# A helical minibinder on a MIP18 family-like domain

The surface covered by this binder had two neighbouring parts: a loop in which acidic residues lay among prolines and other nonpolar side chains, and a short, largely hydrophobic helix near the C-terminus. Both belonged to the target, a MIP18 family-like domain-containing protein from Acetobacteraceae. All structures and binding effects described here were model predictions, and experiments might show something different.

Target sequence: MSDEAAITEQPAAAAAPVHAAWTPEGETPPPAPPAARVDEGKIIEMLKTVFDPEIPVDIYELGLIYAVEIADDGRVKIEMTLTTPSCPSAQELPGQVEEAVRMVPGVTDVQVEVVWDPPWDPSRMSEDARLALNMY

Starting binder, 70 residues: QSYFFRAYRRFLKNPEGFEELLRAMQELLREYLEVREHPKSREEAERMRQLAKRGWKLFREALRIWRALQ

Modelled complex:
Amino acid sequence: MSDEAAITEQPAAAAAPVHAAWTPEGETPPPAPPAARVDEGKIIEMLKTVFDPEIPVDIYELGLIYAVEIADDGRVKIEMTLTTPSCPSAQELPGQVEEAVRMVPGVTDVQVEVVWDPPWDPSRMSEDARLALNMY
Amino acid sequence: QSYFFRAYRRFLKNPEGFEELLRAMQELLREYLEVREHPKSREEAERMRQLAKRGWKLFREALRIWRALQ
């Protein structure tokens, strides 16, 4: 429903600032941590702890993660796929990804979306994974 | 107990043994995939999966070490 919805948003109202006790600038202090922005490297480290149920290689090296989107407020969206569309054991992977990503400092919410296009194939594996699996 | 874990210990003592470790990792994964397709029992398949998973974790660490020495 609410996707392309009726569109009319009011322009920003000329409402008085709600923080009359604050300085004339009317702004809050800078966000407390300039370093509070979620570190993508730490997201990737946690993704590497999650293993595919079929191939005992972590899902990041298998190329199952298609996108990592990190918002400034700590929301993280993961787009991922599965090696086998119908495997019941693979249905637990999105939950494992969510749990792993929530452990990263600064993450406030995690959304994991399973996508099927493009379909995964072995060419998406990292060089390390292909080397270990003896595939080129 | 498998070749991989012995090769890993040798690699830690002498990183020139990386090629042997690589072949051992490849064999461990090949053995797992074969057991997965023709399991003699559910327990054996799961045991083999856990060995391959441990092997992969150690192999990634070995790769990190070996690359730092190149």
């Amino acid at each position: 429903m609410s996707d392309e919805a009726a569109i009319t948003e009011q322009p920003a109202a000329a409402a008085a600032p709600v923080h009359a006790a604050w300085t004339p600038e009317g702004e809050t202090p800078p966000p407390a941590p300039p370093a509070a922005r979620v570190d993508e490297g730490k997201i990737i480290e946690m993704l590497k702890t999650v293993f595919d149920p079929e191939i005992p290689v972590d899902i990041y090296e298998l190329g199952l993660i298609y996108a990592v989107e990190i918002a400034d407020d700590g929301r993280v969206k993961i787009e991922m796929t599965l090696t086998t569309p119908s495997c019941p054991s693979a249905q637990e992977l999105p939950g494992q990804v969510e749990e792993a990503v929530r452990m990263v400092p600064g993450v406030t919410d995690v959304q994991v979306e399973v996508v099927w296009d493009p379909p995964w194939d072995p060419s998406r594996m990292s060089e390390d994974a292909r080397l270990a699996l003896n595939m080129y | 107990q498998s070749y991989f874990f012995r090769a890993y210990r040798r690699f830690l003592k002498n990183p020139e043994g990386f090629e042997e470790l690589l072949r051992a990792m490849q064999e461990l994964l090949r053995e797992y995939l074969e057991v997965r397709e023709h399991p003699k029992s559910r327990e054996e398949a799961e045991r083999m999966r856990q060995l391959a998973k441990r092997g992969w974790k150690l192999f990634r660490e070995a790769l990190r070490i070996w690359r730092a020495l190149q």

The target loop ran from F51 to D58, and the target helix presented D128, A129, L131, A132 and L133. The binder laid its second and third helices across both. Its W56 spanned the two parts, touching target F51, V57, E61, D128, A129 and A132 and hydrogen bonding to D58.

Each mutant carried one substitution in the binder and was compared with the parent sequence, meaning the best design up to that point.

## Helix 2 against target P56, A132 and L133

L33F was predicted to improve binding greatly. The leucine, on helix 2, had only grazed target E54 and L133, whereas the phenylalanine rested against P56 and L133. The larger aromatic side chain probably reached nonpolar surface that leucine had left poorly covered. This mutant became the parent sequence.

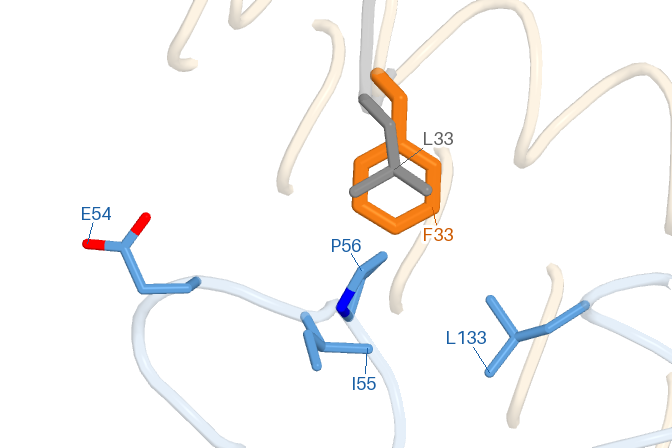
L33F beside target E54, I55, P56 and L133, with the old side chain in gray, the new one in orange and target residues in blue. These views use one predicted model apiece and draw its polar contacts as dashes; the text counts only contacts that most of the models share.

One helical turn away, L29V was predicted to be strongly damaging. Leucine had touched target P56, A132 and L133, but valine reached only L133, and binder F33 lost its own contact with that residue. Valine is shorter and branches at the beta carbon, next to the backbone, so it was probably unable to bridge the target's loop and helix. The parent sequence stayed as it was.

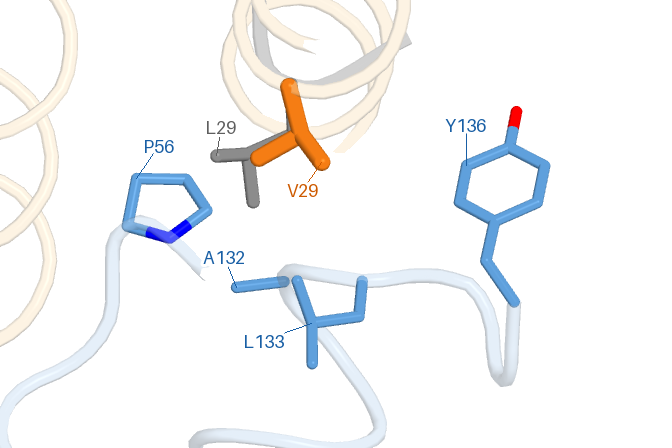
L29V with target P56, A132, L133 and Y136.

M25L, also on helix 2, was predicted to be tolerated, leaving binding about the same. Leucine made fuller contact with target A132 than methionine had, but binder Q26 lost its contact with A132, and binder L29 no longer met target P56. The gain and the losses may have cancelled, and the substitution was not carried forward.

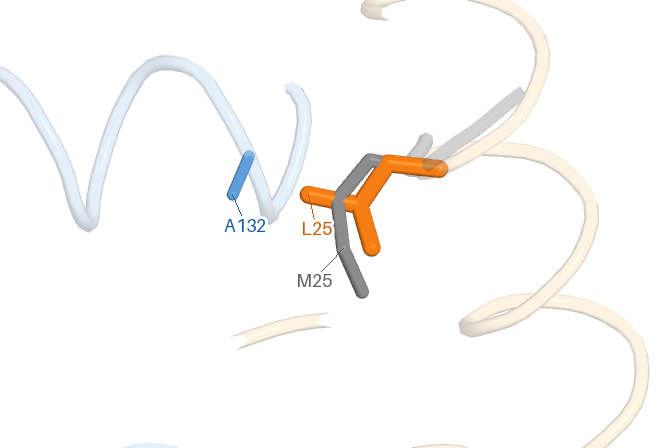
M25L next to target A132.

## Helix 3 over target P56

The prediction for A52V was a severe impairment of binding. The alanine's methyl group had sat against target P56, while the bulkier valine only brushed it. Where a helix lies close to its partner, extra bulk can spoil a fit, and valine also suits helices less well than alanine. Either effect could have operated here. Alanine was retained.

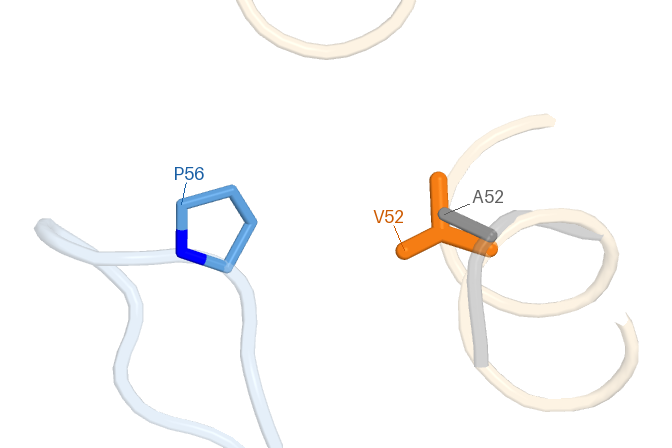
A52V near target P56, with the parent binder overlaid on the mutant's pose.

## Along the target helix

L22M, on helix 2, was predicted to impair binding. Both side chains lay against target L131, although binder W56 lost its contact with target D128 in the mutant. The flexible methionine may have fitted less snugly, but the contacts at position 22 did not explain the difference. Leucine stayed.

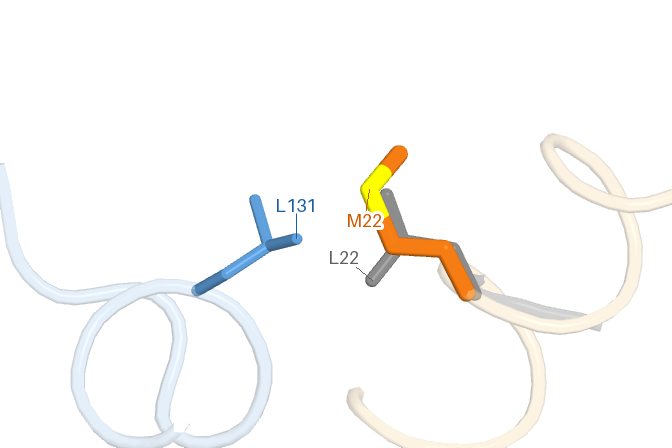
L22M beside target L131.

On helix 3, L63H was predicted to be damaging. Leucine had rested against target D128. Histidine kept that contact, added a hydrogen bond to it and also touched target E127. These additions did not account for the result, though partly burying a polar ring can cost more in lost hydration than a hydrogen bond returns. The substitution was dropped.

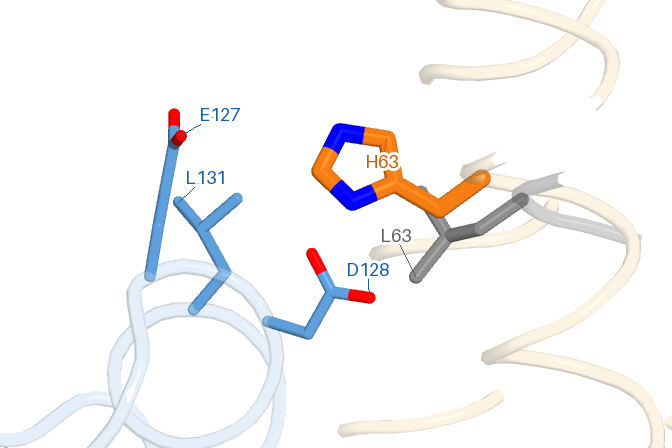
L63H with target E127, D128 and L131.

L29M was predicted to be advantageous. Methionine kept the leucine's contacts with target P56 and L133 and gave up the one with A132, against which binder M25 now settled. A long, unbranched side chain may have maintained the bridge that valine could not, while leaving room for its neighbour. This mutant, carrying both L33F and L29M, became the parent sequence.

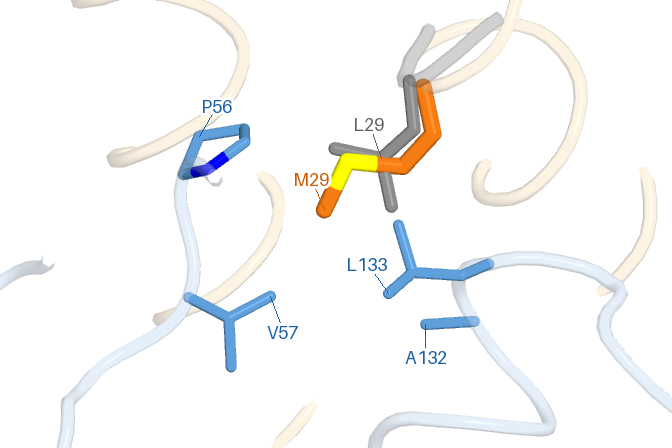
L29M among target P56, V57, A132 and L133.

Q26I, on helix 2, was predicted to impair binding severely. Glutamine had hydrogen bonded to the backbone of target L131 and leaned against N134. The mutant could not be placed reliably on the target, so its contacts were unknown. Isoleucine has no side-chain amide to make that bond, which offered a likely reason. It was not kept.

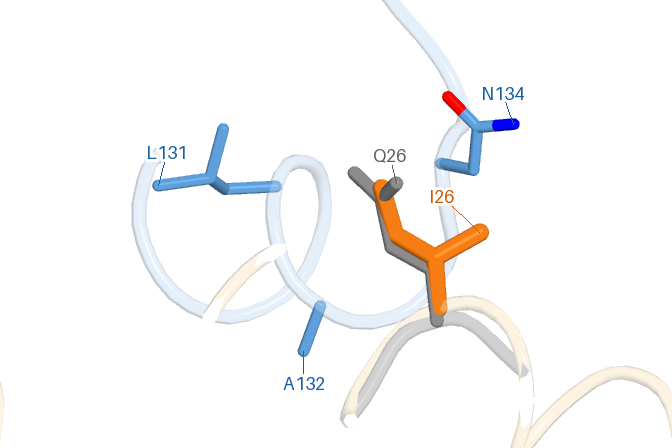
Q26I overlaid on the parent's pose, with target L131, A132 and N134.

At the same position, Q26G was also strongly damaging in the prediction. Glycine made only glancing contact with target A132, M135 and Y136, and the hydrogen bond to L131 was gone. Glycine also tends to destabilize helices. Together, the two substitutions suggested that this site needed glutamine's reach and polar tip, and Q26 remained.

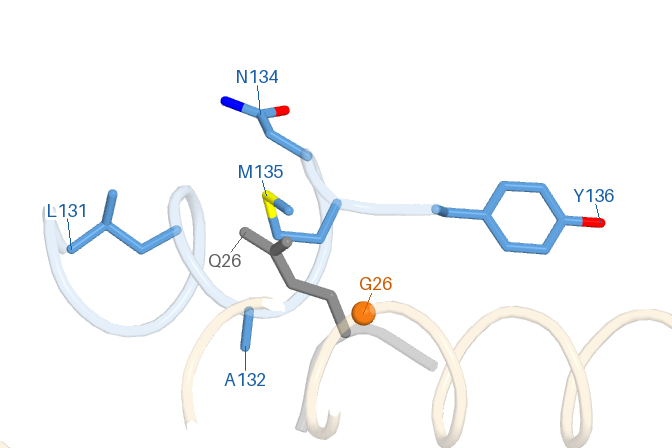
Q26G with target L131, A132, N134, M135 and Y136.

## Around target D58, L131 and P56

R60N brought a large predicted impairment of binding. From helix 3, arginine had formed a salt bridge with target D58 and a hydrogen bond to the backbone of target K48. With asparagine, no dependable arrangement of the complex emerged. The shorter, neutral side chain could not supply the salt bridge, which was probably the greater loss, since the bond to K48 had also vanished in the tolerated M25L mutant. Arginine was kept.

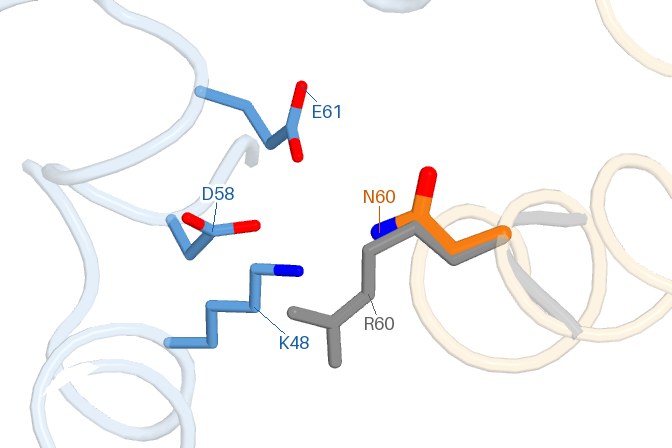
R60N placed on the parent's pose, near target K48, D58 and E61.

L22I was predicted to be highly damaging. Leucine had lain against target L131, but the mutant was modelled in a different placement, with isoleucine just skimming target E99, R102 and M103. These two side chains differ only in where they branch. Taken with L22M, the result suggested that shape mattered here as well as hydrophobicity. The parent sequence was unchanged.

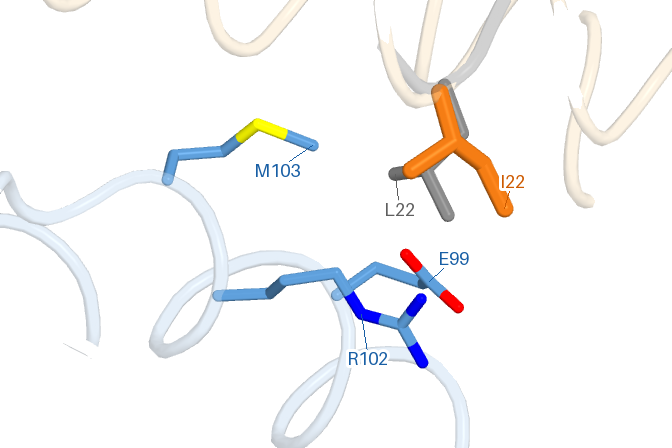
L22I with target E99, R102 and M103, the parent binder being overlaid on the mutant's pose.

A52V, now made in the parent sequence containing M29, was again predicted to impair binding greatly. This time valine stayed in contact with target P56, as alanine had, but binder K53 lost its contact with that proline. The same outcome in two backgrounds supported the inference that position 52 had room for only a small residue. Alanine stayed.

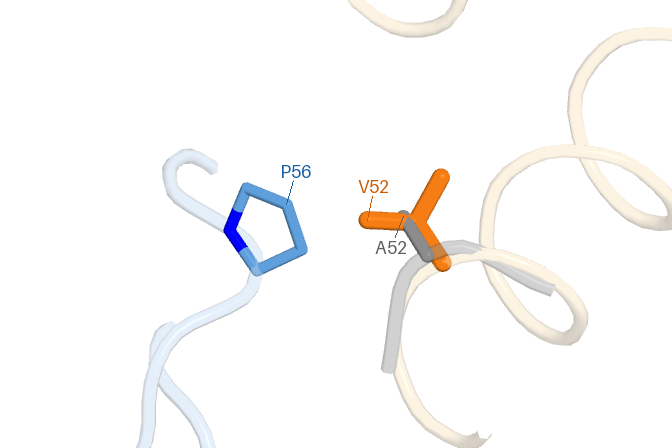
A52V beside target P56.

## The target loop at F51 and E54

R36E, on helix 2, was predicted to be damaging. Arginine had engaged target E54 through both a salt bridge and a hydrogen bond to its backbone, whereas glutamate made no lasting contact with the target. A carboxylate cannot donate that hydrogen bond and would be expected to repel E54. The substitution was set aside.

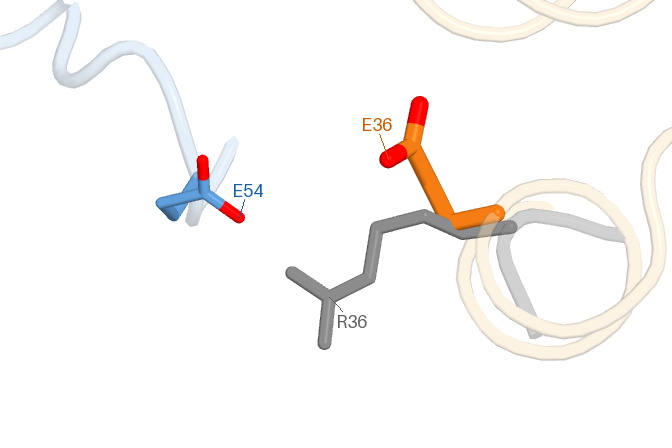
R36E near target E54.

Binding was predicted to be severely impaired by K53E, on helix 3. Lysine had lain against target F51 and P56, and the mutant had no trustworthy placement. Although lysine is charged, its long hydrocarbon stem can cover nonpolar rings. Glutamate shortened that stem and brought negative charge toward an acidic loop, and either change may have contributed. K53 was retained.

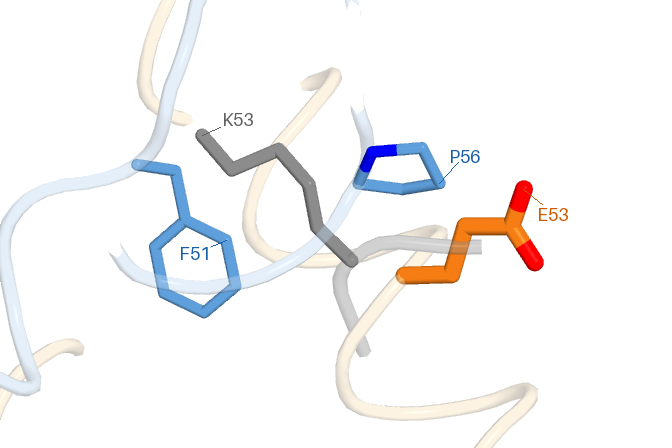
K53E with target F51 and P56.

One turn along, K57W was predicted to be very damaging. Lysine had touched target F51, but tryptophan found no stable partner. The binder shifted, and its R36 lost the hydrogen bond to the backbone of target E54. The rigid indole probably could not fit where the flexible lysine had lain, even with an aromatic residue nearby. Lysine remained.

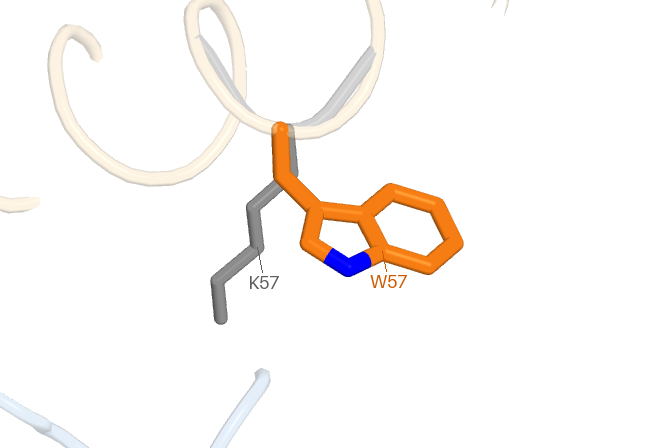
K57W, with the parent binder overlaid on the mutant's pose.

R36D was predicted to impair binding greatly. In place of the parent's arrangement, with arginine holding target E54, there was no reliable model of the complex. Aspartate reversed the charge as glutamate had, and its shorter side chain may have had less freedom to turn away from E54, though no contacts were available to confirm this. It was not adopted.

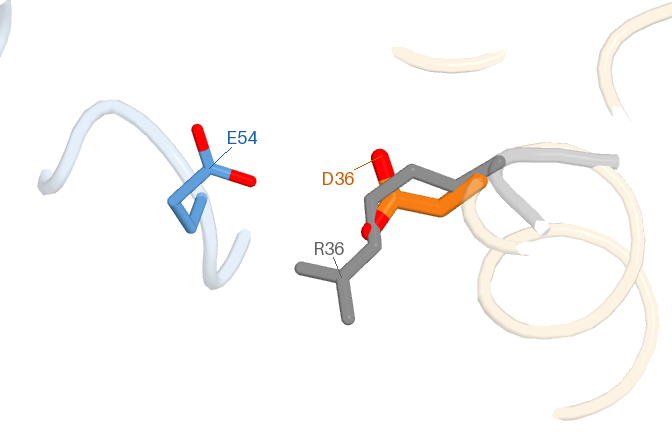
R36D overlaid on the parent's pose, beside target E54.

## The acidic flanks at target D128 and E54

Near the end of helix 3, R67M was predicted to be strongly damaging. Arginine had formed a salt bridge with target D128. The mutant took up a different placement, with methionine against target E92 and G95. Because methionine keeps much of arginine's length without its charge, the result suggested that the salt bridge helped to position the binder. R67 stayed in the parent sequence.

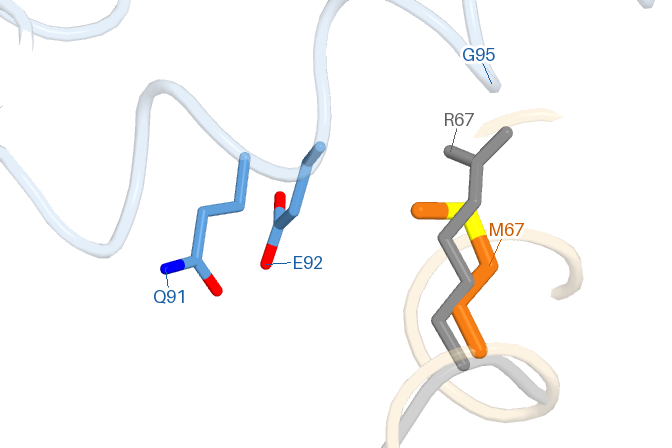
R67M with target Q91, E92 and G95, the parent binder being superposed on the mutant's pose.

For R36L, the predicted impairment was large. Leucine scarcely reached target E54 and could make neither of arginine's polar interactions with it. Binder F33 gained a contact with target I55, which evidently did not compensate. Since a neutral residue also fared poorly, repulsion alone was unlikely to explain the sensitivity of position 36. Arginine was retained.

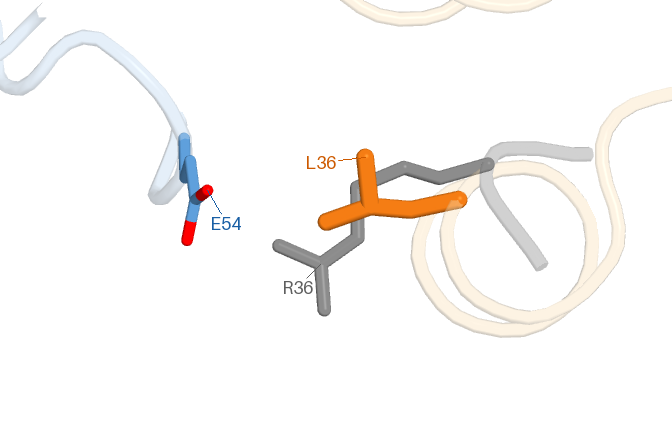
R36L next to target E54.

R36K was predicted to be highly damaging as well. The binder sat differently on the target, and lysine formed a salt bridge with target E45 instead of E54. Positive charge therefore seemed insufficient. All four replacements at this position were consistent with a need for arginine's long reach and guanidinium group, which can engage a carboxylate and a backbone carbonyl together. The parent sequence stood.

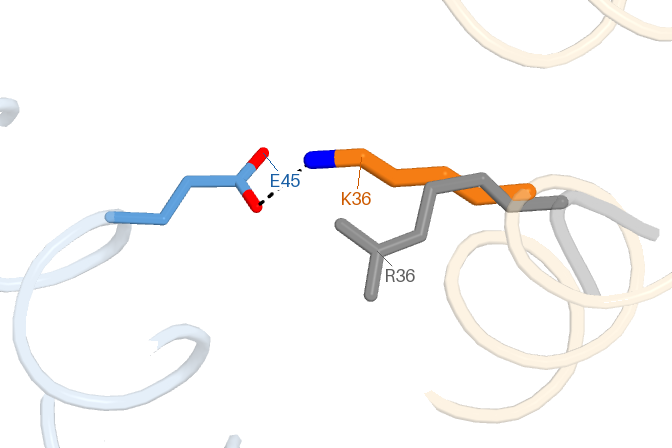
R36K near target E45, with the parent binder overlaid on the mutant's pose.

## The interface as a whole

The best design in the series carried L33F and L29M, and it was predicted to bind far better than the starting binder. In its modelled complex, binder M29 touched target P56 and L133, binder F33 lay against L133, and binder M25 covered target A132.

Final sequence: QSYFFRAYRRFLKNPEGFEELLRAMQELMREYFEVREHPKSREEAERMRQLAKRGWKLFREALRIWRALQ

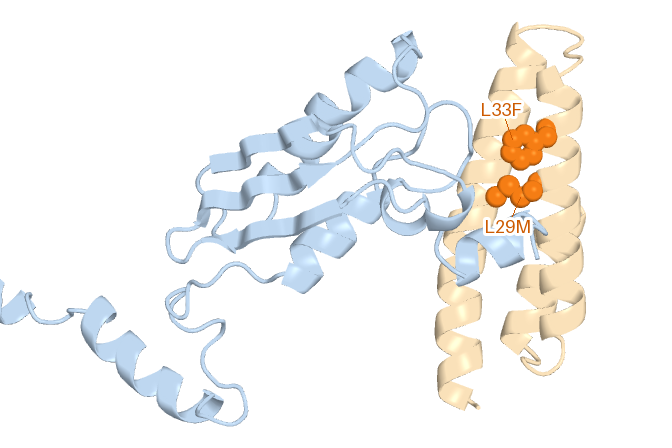
The whole final complex, with the target in pale blue, the binder in pale orange and the side chains that differ from the start as orange spheres.

The predictions favored a closely fitted nonpolar centre over target P56, A132 and L133. On the binder, this meant phenylalanine at 33, a long, flexible methionine at 29 and a small alanine at 52, with either methionine or leucine at 25. Leucine was preferred at 22 and 63, against target L131 and D128, and lysine at 53 and 57, over target F51. Binder W56 made broad contact, and Y32, R49 and F59 also met the target, but none was varied, so their preferences remained untested.

Around that centre, the predictions favored specific polar partners: glutamine at binder position 26 for the backbone of target L131, and arginines at 36, 60 and 67 for target E54, D58 and D128, respectively. They argued against beta-branched residues at binder positions 22, 26, 29 and 52, glycine at 26, acidic residues at 36 and 53, tryptophan at 57 and histidine at 63. They also disfavored giving up any of those three arginines, even for lysine in the case of position 36.